Target, a FeoA family protein from Thermodesulfobacteriota: MTTNINLSNVCVGRSYCILGYELETSEYAQKLRKMGFVEGTPIELAPIKISDPMIFQIRGSRVALRKIEAKQIKVGEL

Starting antibody Fv: VH: QVKLVQSGAEVKKPGASVKVSCKASGYTSTDVIIAWVRQAPGQGLEWIGEIIPAIGFTNYAQKFQGRATMTADTSTSTVYMELSSLRSEDTAVYYCARHDNSDHGMAVWGQGTTVTVSS VL: DIQMTQSPSSLSASVGDRVTITCQASQDVINLVNWYQQKPGKAPKLLIYYADNLESGVPSRFSGSGSGTDYTFTISSLQPEDIATYYCQQFLLMLVTFGGGTKVEIK

Predicted structure:
Amino acid sequence: MTTNINLSNVCVGRSYCILGYELETSEYAQKLRKMGFVEGTPIELAPIKISDPMIFQIRGSRVALRKIEAKQIKVGEL
Amino acid sequence: QVKLVQSGAEVKKPGASVKVSCKASGYTSTDVIIAWVRQAPGQGLEWIGEIIPAIGFTNYAQKFQGRATMTADTSTSTVYMELSSLRSEDTAVYYCARHDNSDHGMAVWGQGTTVTVSS
Amino acid sequence: DIQMTQSPSSLSASVGDRVTITCQASQDVINLVNWYQQKPGKAPKLLIYYADNLESGVPSRFSGSGSGTDYTFTISSLQPEDIATYYCQQFLLMLVTFGGGTKVEIK
Repeated sequence: MTTNINLSNVCVGRSYCILGYELETSEYAQKLRKMGFVEGTPIELAPIKISDPMIFQIRGSRVALRKIEAKQIKVGEL
Repeated sequence: QVKLVQSGAEVKKPGASVKVSCKASGYTSTDVIIAWVRQAPGQGLEWIGEIIPAIGFTNYAQKFQGRATMTADTSTSTVYMELSSLRSEDTAVYYCARHDNSDHGMAVWGQGTTVTVSS
Repeated sequence: DIQMTQSPSSLSASVGDRVTITCQASQDVINLVNWYQQKPGKAPKLLIYYADNLESGVPSRFSGSGSGTDYTFTISSLQPEDIATYYCQQFLLMLVTFGGGTKVEIK
């Protein structure tokens, strides 16, 4: 998997997994992990016309993140 | 220009429910975020939650979880906020607001709906 | 929920003065902070988004700055029409909290 992309750059119709965070020890990364955004978790972009926020499908739920937030989350394409 | 027009003032007794409407007019899209914010007399702003009508996504402040319900009728460009089990402290002006696509803040606001809860 | 502690709760200043209002978040909000102006009897008006971006049509005397937990709103030269209450707002993870507001008056 040759990835150096963040969650703000993902495309509808593709599957990704969480690889980590821009700042691993930040309060933001800790908060996201508590919400289930843990390394290895599958995530997909929902198909809506709104470009910001982005709506993601993760762990059977929908979660909204602003693009600036999504930029903090490293992902790899599955 | 987009305008948000809200339903008229309501007077309610404690324990009742109120349902406030917010209709978009002018150029509008169903792929928008509509937030609800209230302001008690002489008090600050309090966010209740938001809805994305196109996909039925809702998000509520913890304080209002279980009491507030937001719905949408996309055919009429109207969203609704219903607040149940009203108390006197729910007396406030209730605003709907649309996020600005370019700045990601609440840029377009409705005129407000006064809800008075009294015995 | 993330608290936004806004200071001061009120202030009086002369026309032409520099006015500074601060908000402190209970945790890092990664610049997801907006500032609103509200005049009596009116709905709020968005002035600043994402900590330091000026909303279209807003006069350049208004500005914002900050990072982490500490955010500042500035009116470089107070005008009579700036009498209002100002609110900060954080929206980390799409959950919104407003500051308590700052009432600005002309002395």

Binder residues are marked HC (heavy chain) or LC (light chain) and numbered sequentially along each chain, so they don't follow an antibody scheme. Unmarked residues are the target's. All structures and binding effects here come from computation, and none has been measured.

The site spans helices, strands and loops. Initially, the LC covers the helical side around Y28, K31, M35 and E69, while the HC meets the I48 to P53 loop and strand residues I55, R62 and A64. Both chains reach R66.

Round 1 makes three mutations: I to V at HC position 55, L to I at LC position 32 and L to I at LC position 93. We'd expect much weaker binding than with the starting design. Originally, HC I55 lies against I48 and I55, LC L32 against I68 and E69, and LC L93 against Y28, K31 and M35. The variant has no reliable pose, so the loss can't be traced to particular contacts.

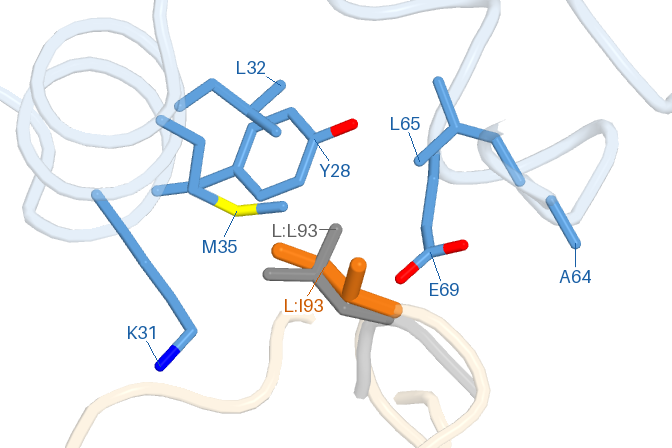
L to I at LC position 93 near Y28, K31, M35 and E69, with the old side chain gray, the new one orange and target residues blue. Throughout, dashed lines are the polar contacts of just the one model drawn; the text goes by what most predictions agree on, which may be fewer bonds.

Round 2 introduces I to R at LC position 30, in CDR-L1. The antibody becomes a tighter predicted binder, and the best design so far. Isoleucine rests on Y28 and E69, while arginine keeps Y28 and hydrogen bonds to Q72. A long stem with a polar tip probably suits this mix of aromatic ring and amide. Nearby, LC Q27 gains a hydrogen bond to K31, and LC D28 loses its backbone bond to E27.

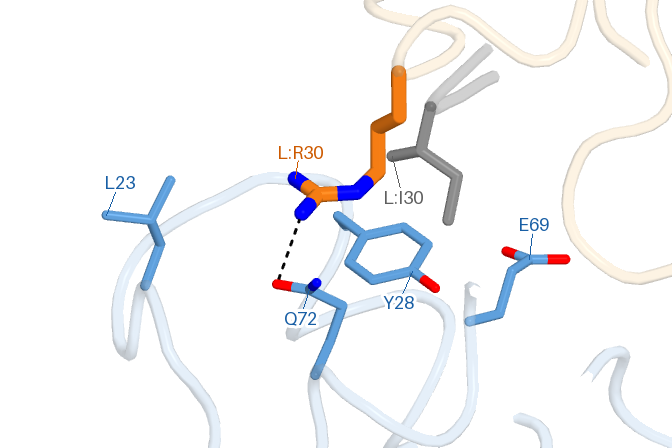
I to R at LC position 30, with Y28, E69 and Q72.

When round 3 introduces L to N at LC position 92, the modelled complex is much weaker. This CDR-L3 leucine leans on Y28, but asparagine only grazes Y28 and E69, and HC H99 loses its hydrogen bond to R66. A small amide is likely a poor substitute for leucine's hydrophobic shape here.

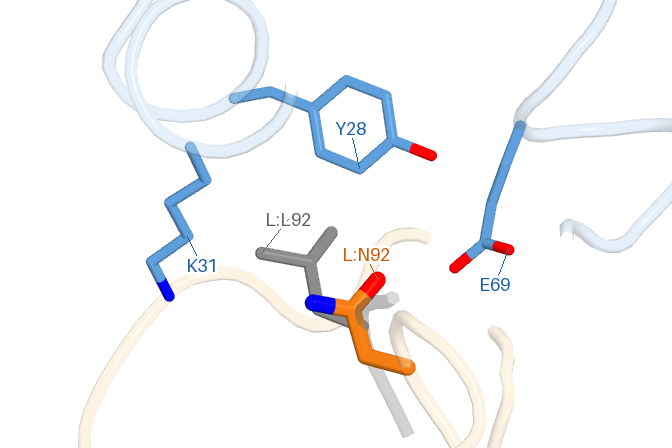
L to N at LC position 92, with Y28, K31 and E69.

Round 4 pairs D to S at HC position 31 with I to V at HC position 55. This variant is predicted to keep roughly the same affinity and isn't adopted. Serine gives up I50, and the shorter valine holds I48 but loses the target's I55. New hydrogen bonds from HC S102 to D52 may compensate. Valine being tolerated here suggests that it doesn't explain round 1 alone.

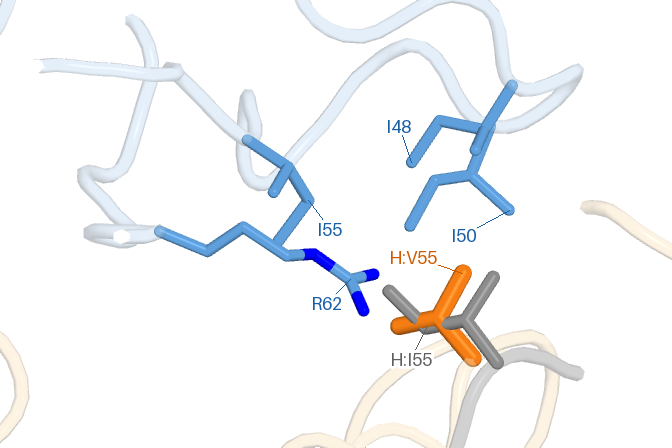
I to V at HC position 55, with I48, I50, I55 and R62.

Round 5 brings I to P at HC position 33, N to P at HC position 101 and L to P at LC position 93. Computed association is strongly disfavored relative to the best design so far. Beforehand, HC I33 touches P53, HC N101 skims S51 and D52, and LC L93 sits against the helices with a backbone hydrogen bond to E69. Proline restricts the backbone and has no NH to donate, which could disrupt these loops, but no dependable pose emerges to check that.

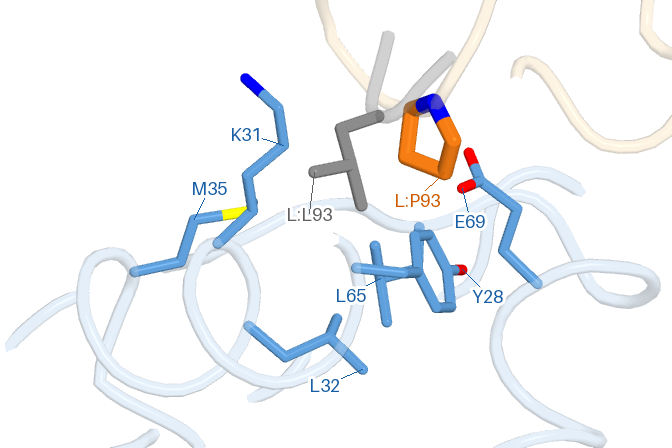
L to P at LC position 93, laid onto the earlier design's pose, with Y28, K31, M35 and E69.

Round 6 combines D to L at HC position 31, H to K at HC position 104 and R to I at LC position 30. The interface is predicted to bind far worse. The HC leucine loses I50, and the lysine loses histidine's faint contact with D52 and R66. LC I30 retains Y28 but forfeits Q72. Undoing round 2 plausibly contributes, though its share isn't isolated.

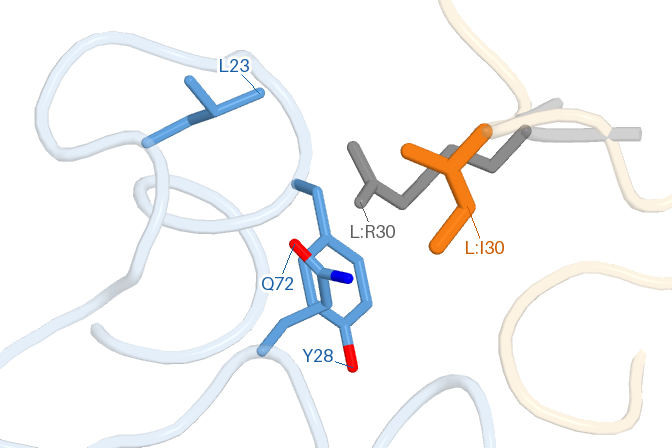
R to I at LC position 30, with L23, Y28 and Q72.

Round 7 tries H to T at HC position 104 and L to F at LC position 92. We'd expect binding far below that of the best design so far. The histidine only brushes D52 and R66, while the leucine contacts Y28. A rigid ring may fit badly in leucine's place, but without a trustworthy pose, either mutation could be responsible.

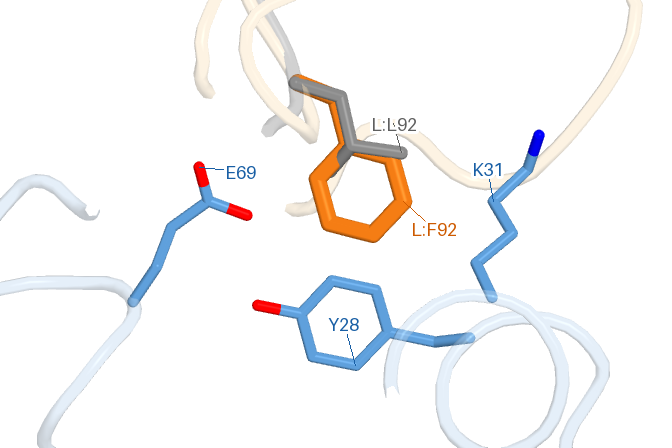
L to F at LC position 92, laid onto the earlier design's pose, with Y28, K31 and E69.

Once round 8 introduces I to L at HC position 52, in CDR-H2, the antibody is a weaker predicted binder. Both side chains touch I50 and I55, so their contacts don't explain the drop. The different branching may nudge the loop, since contact with R62 passes from HC F57 to HC I55.

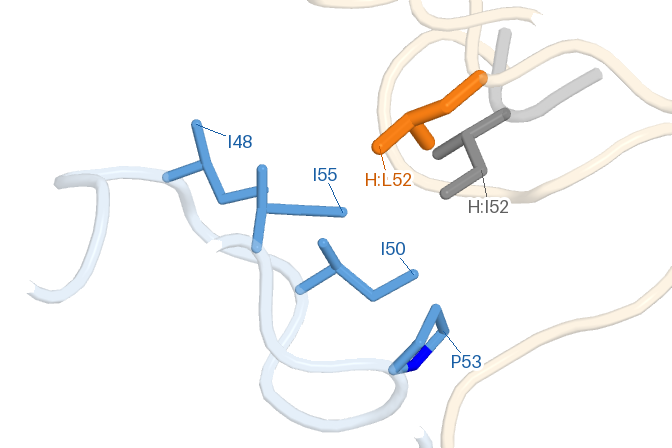
I to L at HC position 52, with I48, I50, P53 and I55.

When round 9 introduces F to W at HC position 57 and N to D at HC position 101, the modelled complex is tighter, making this the best design so far. Tryptophan keeps phenylalanine's contacts with R62 and A64, reaches the target's I55 and hydrogen bonds to the R62 backbone. Its broad ring and NH seem well suited to these strands. The aspartate shifts from light contact with S51 and D52 to light contact with I50 and S51, and HC D103 forms a salt bridge with R66. Neither mutation can take sole credit.

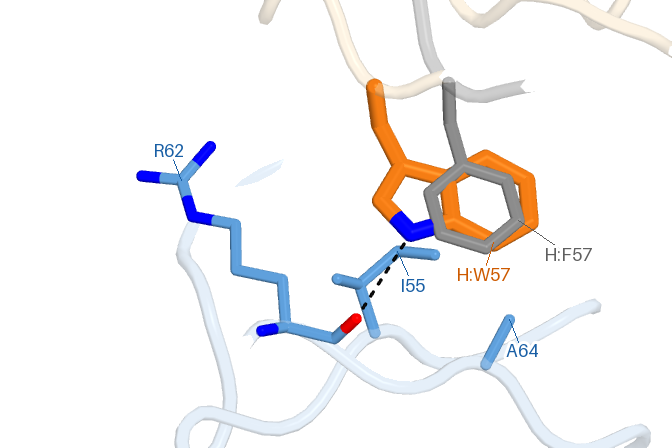
F to W at HC position 57, with I55, R62 and A64.

Round 10 pairs R to W at LC position 30 with M to Y at LC position 94. The variant is predicted to lose a great deal of affinity. Tryptophan covers Y28 and Q72 without arginine's hydrogen bond. Methionine spans P53, A64 and R66, whereas tyrosine keeps only A64, perhaps because a stiff ring can't follow that surface.

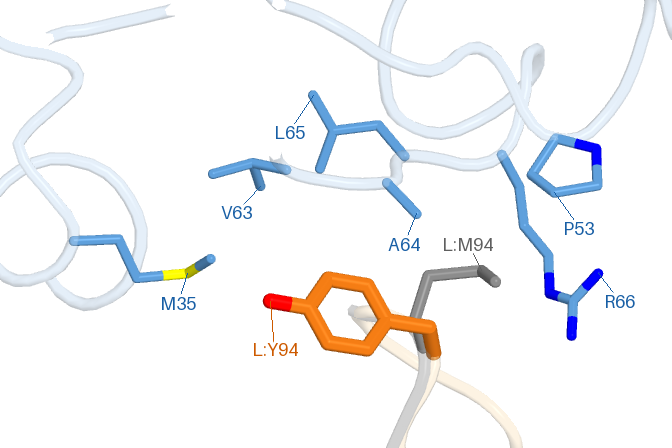
M to Y at LC position 94, with P53, A64 and R66.

Round 11 makes I to F at HC position 33 and L to F at LC position 93. Predicted association is heavily disfavored. HC F33 leaves P53 and scarcely reaches I50 and R66. LC F93 keeps Y28, K31, M35 and the backbone bond to E69, and trades packing on E69 for the target's L32. The lost P53 contact looks suspicious, but either ring could be too bulky.

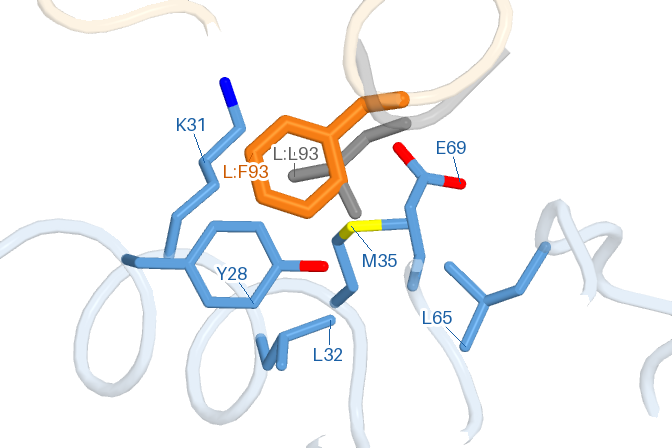
L to F at LC position 93, with Y28, K31, L32, M35 and E69.

Round 12 tries I to V at HC position 34 and Q to Y at LC position 27. The modelled interface binds about as well as before, so neither is kept. HC position 34 has no lasting target contact either way. Tyrosine lies along E27 and K31, exchanging glutamine's hydrogen bond to K31 for one to the Y28 backbone, possibly an even trade.

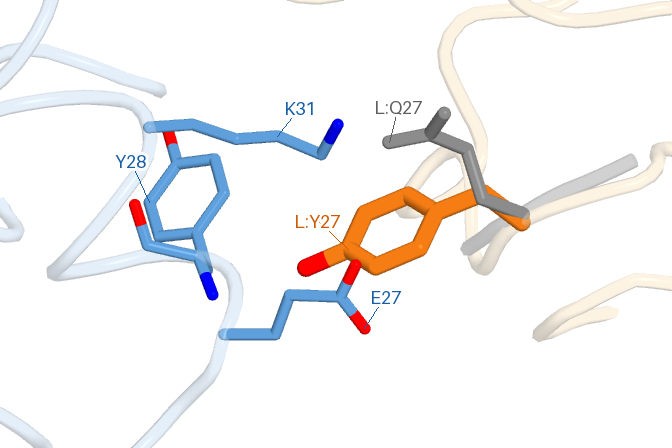
Q to Y at LC position 27, with E27, Y28 and K31.

Round 13 combines M to L at HC position 106, Q to Y at LC position 27 and L to G at LC position 95. We'd expect stronger binding, and all three enter the best design so far. Tyrosine again lies on E27 and K31, without a hydrogen bond. The other two positions make no steady target contact before or after, so they may act through loop shape. HC D101 settles against I50 and S51, while HC D103 loses both its salt bridge to R66 and a potentially repulsive approach to D52. LC L92 also leaves Y28. Given round 12, tyrosine alone is an unlikely explanation.

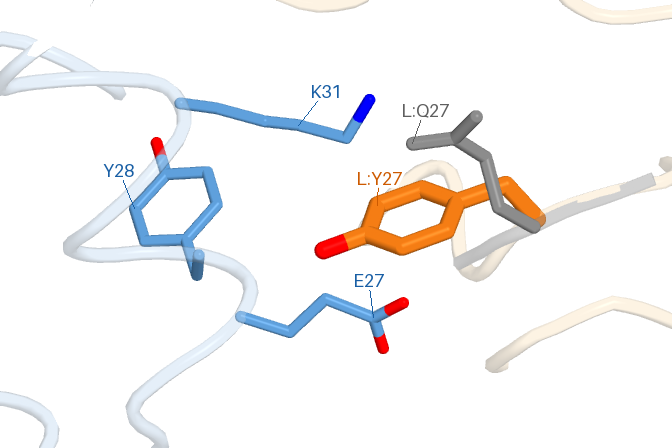
Q to Y at LC position 27, alongside E27, Y28 and K31.

Once round 14 introduces D to Y at HC position 31, H to E at HC position 99 and M to W at LC position 94, the antibody is a much weaker predicted binder. The replaced aspartate touches K49, the histidine hydrogen bonds to R66, and the methionine spans P53, A64, L65 and R66. Glutamate could in principle pair with R66, but no convincing pose is found. A ring at LC position 94 echoes round 10, again with other mutations present.

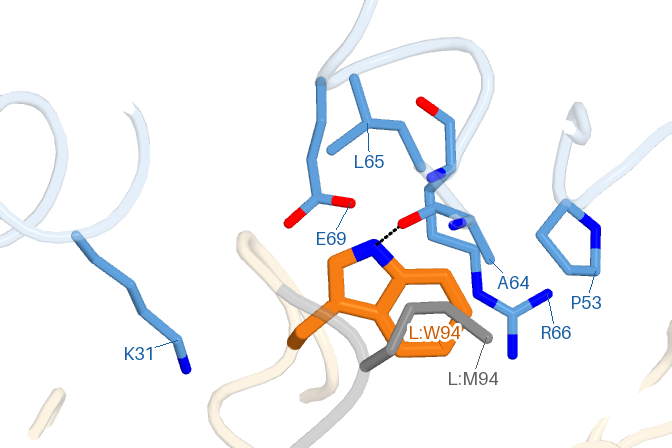
M to W at LC position 94, with P53, A64, L65 and R66.

When round 15 introduces R to M at LC position 30, the computed complex is weaker. Methionine still contacts Y28 and Q72 but loses the hydrogen bond to Q72. This suggests that arginine's charged, hydrogen-bonding tip matters beyond its length.

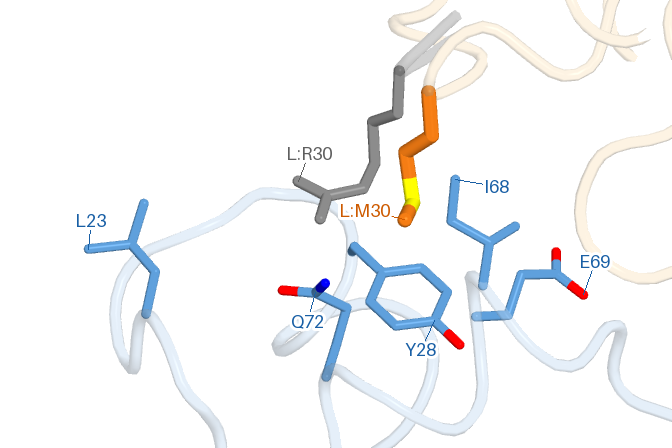
R to M at LC position 30, with Y28, E69 and Q72.

The overall best is the round 13 design, with a confidently modelled interface and far better predicted binding than the start. It carries HC W57, D101 and L106, and LC Y27, R30 and G95.

Its sequence: VH: QVKLVQSGAEVKKPGASVKVSCKASGYTSTDVIIAWVRQAPGQGLEWIGEIIPAIGWTNYAQKFQGRATMTADTSTSTVYMELSSLRSEDTAVYYCARHDDSDHGLAVWGQGTTVTVSS VL: DIQMTQSPSSLSASVGDRVTITCQASYDVRNLVNWYQQKPGKAPKLLIYYADNLESGVPSRFSGSGSGTDYTFTISSLQPEDIATYYCQQFLLMGVTFGGGTKVEIK

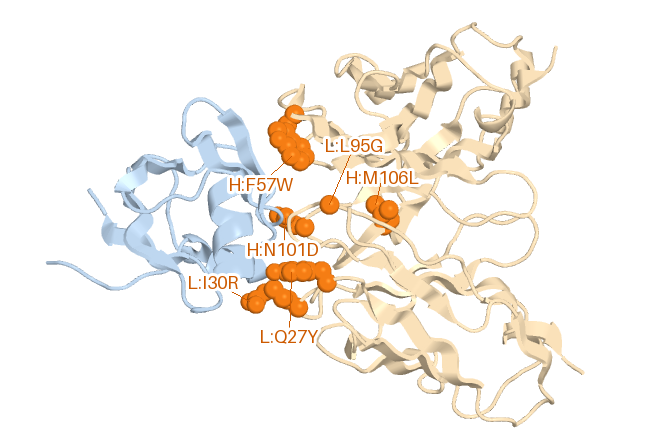
The whole final complex, with the target pale blue, the binder pale orange and side chains that differ from the start as orange spheres.

On the helical side, the predictions favor arginine at LC position 30, lying on Y28 and hydrogen bonding to Q72. They also favor leucine over asparagine at LC position 92, although its Y28 contact doesn't persist. The best design keeps LC L93 against Y28, K31, M35 and E69, and flexible LC M94 across P53 and A64 to R66.

On the strand and loop side, they favor isoleucine at HC position 52 against I50 and I55. With less certainty, they favor a large hydrogen-bonding ring at HC position 57 near R62 and aspartate at HC position 101, which ends up hydrogen bonded to S51. HC I33 stays on P53, and HC H99 stays bonded to R66.

The predictions argue against nonpolar replacements for LC R30. Aromatics at LC positions 92 to 94 or HC position 33, and the prolines tried, also look risky, though that evidence comes entirely from combined mutations.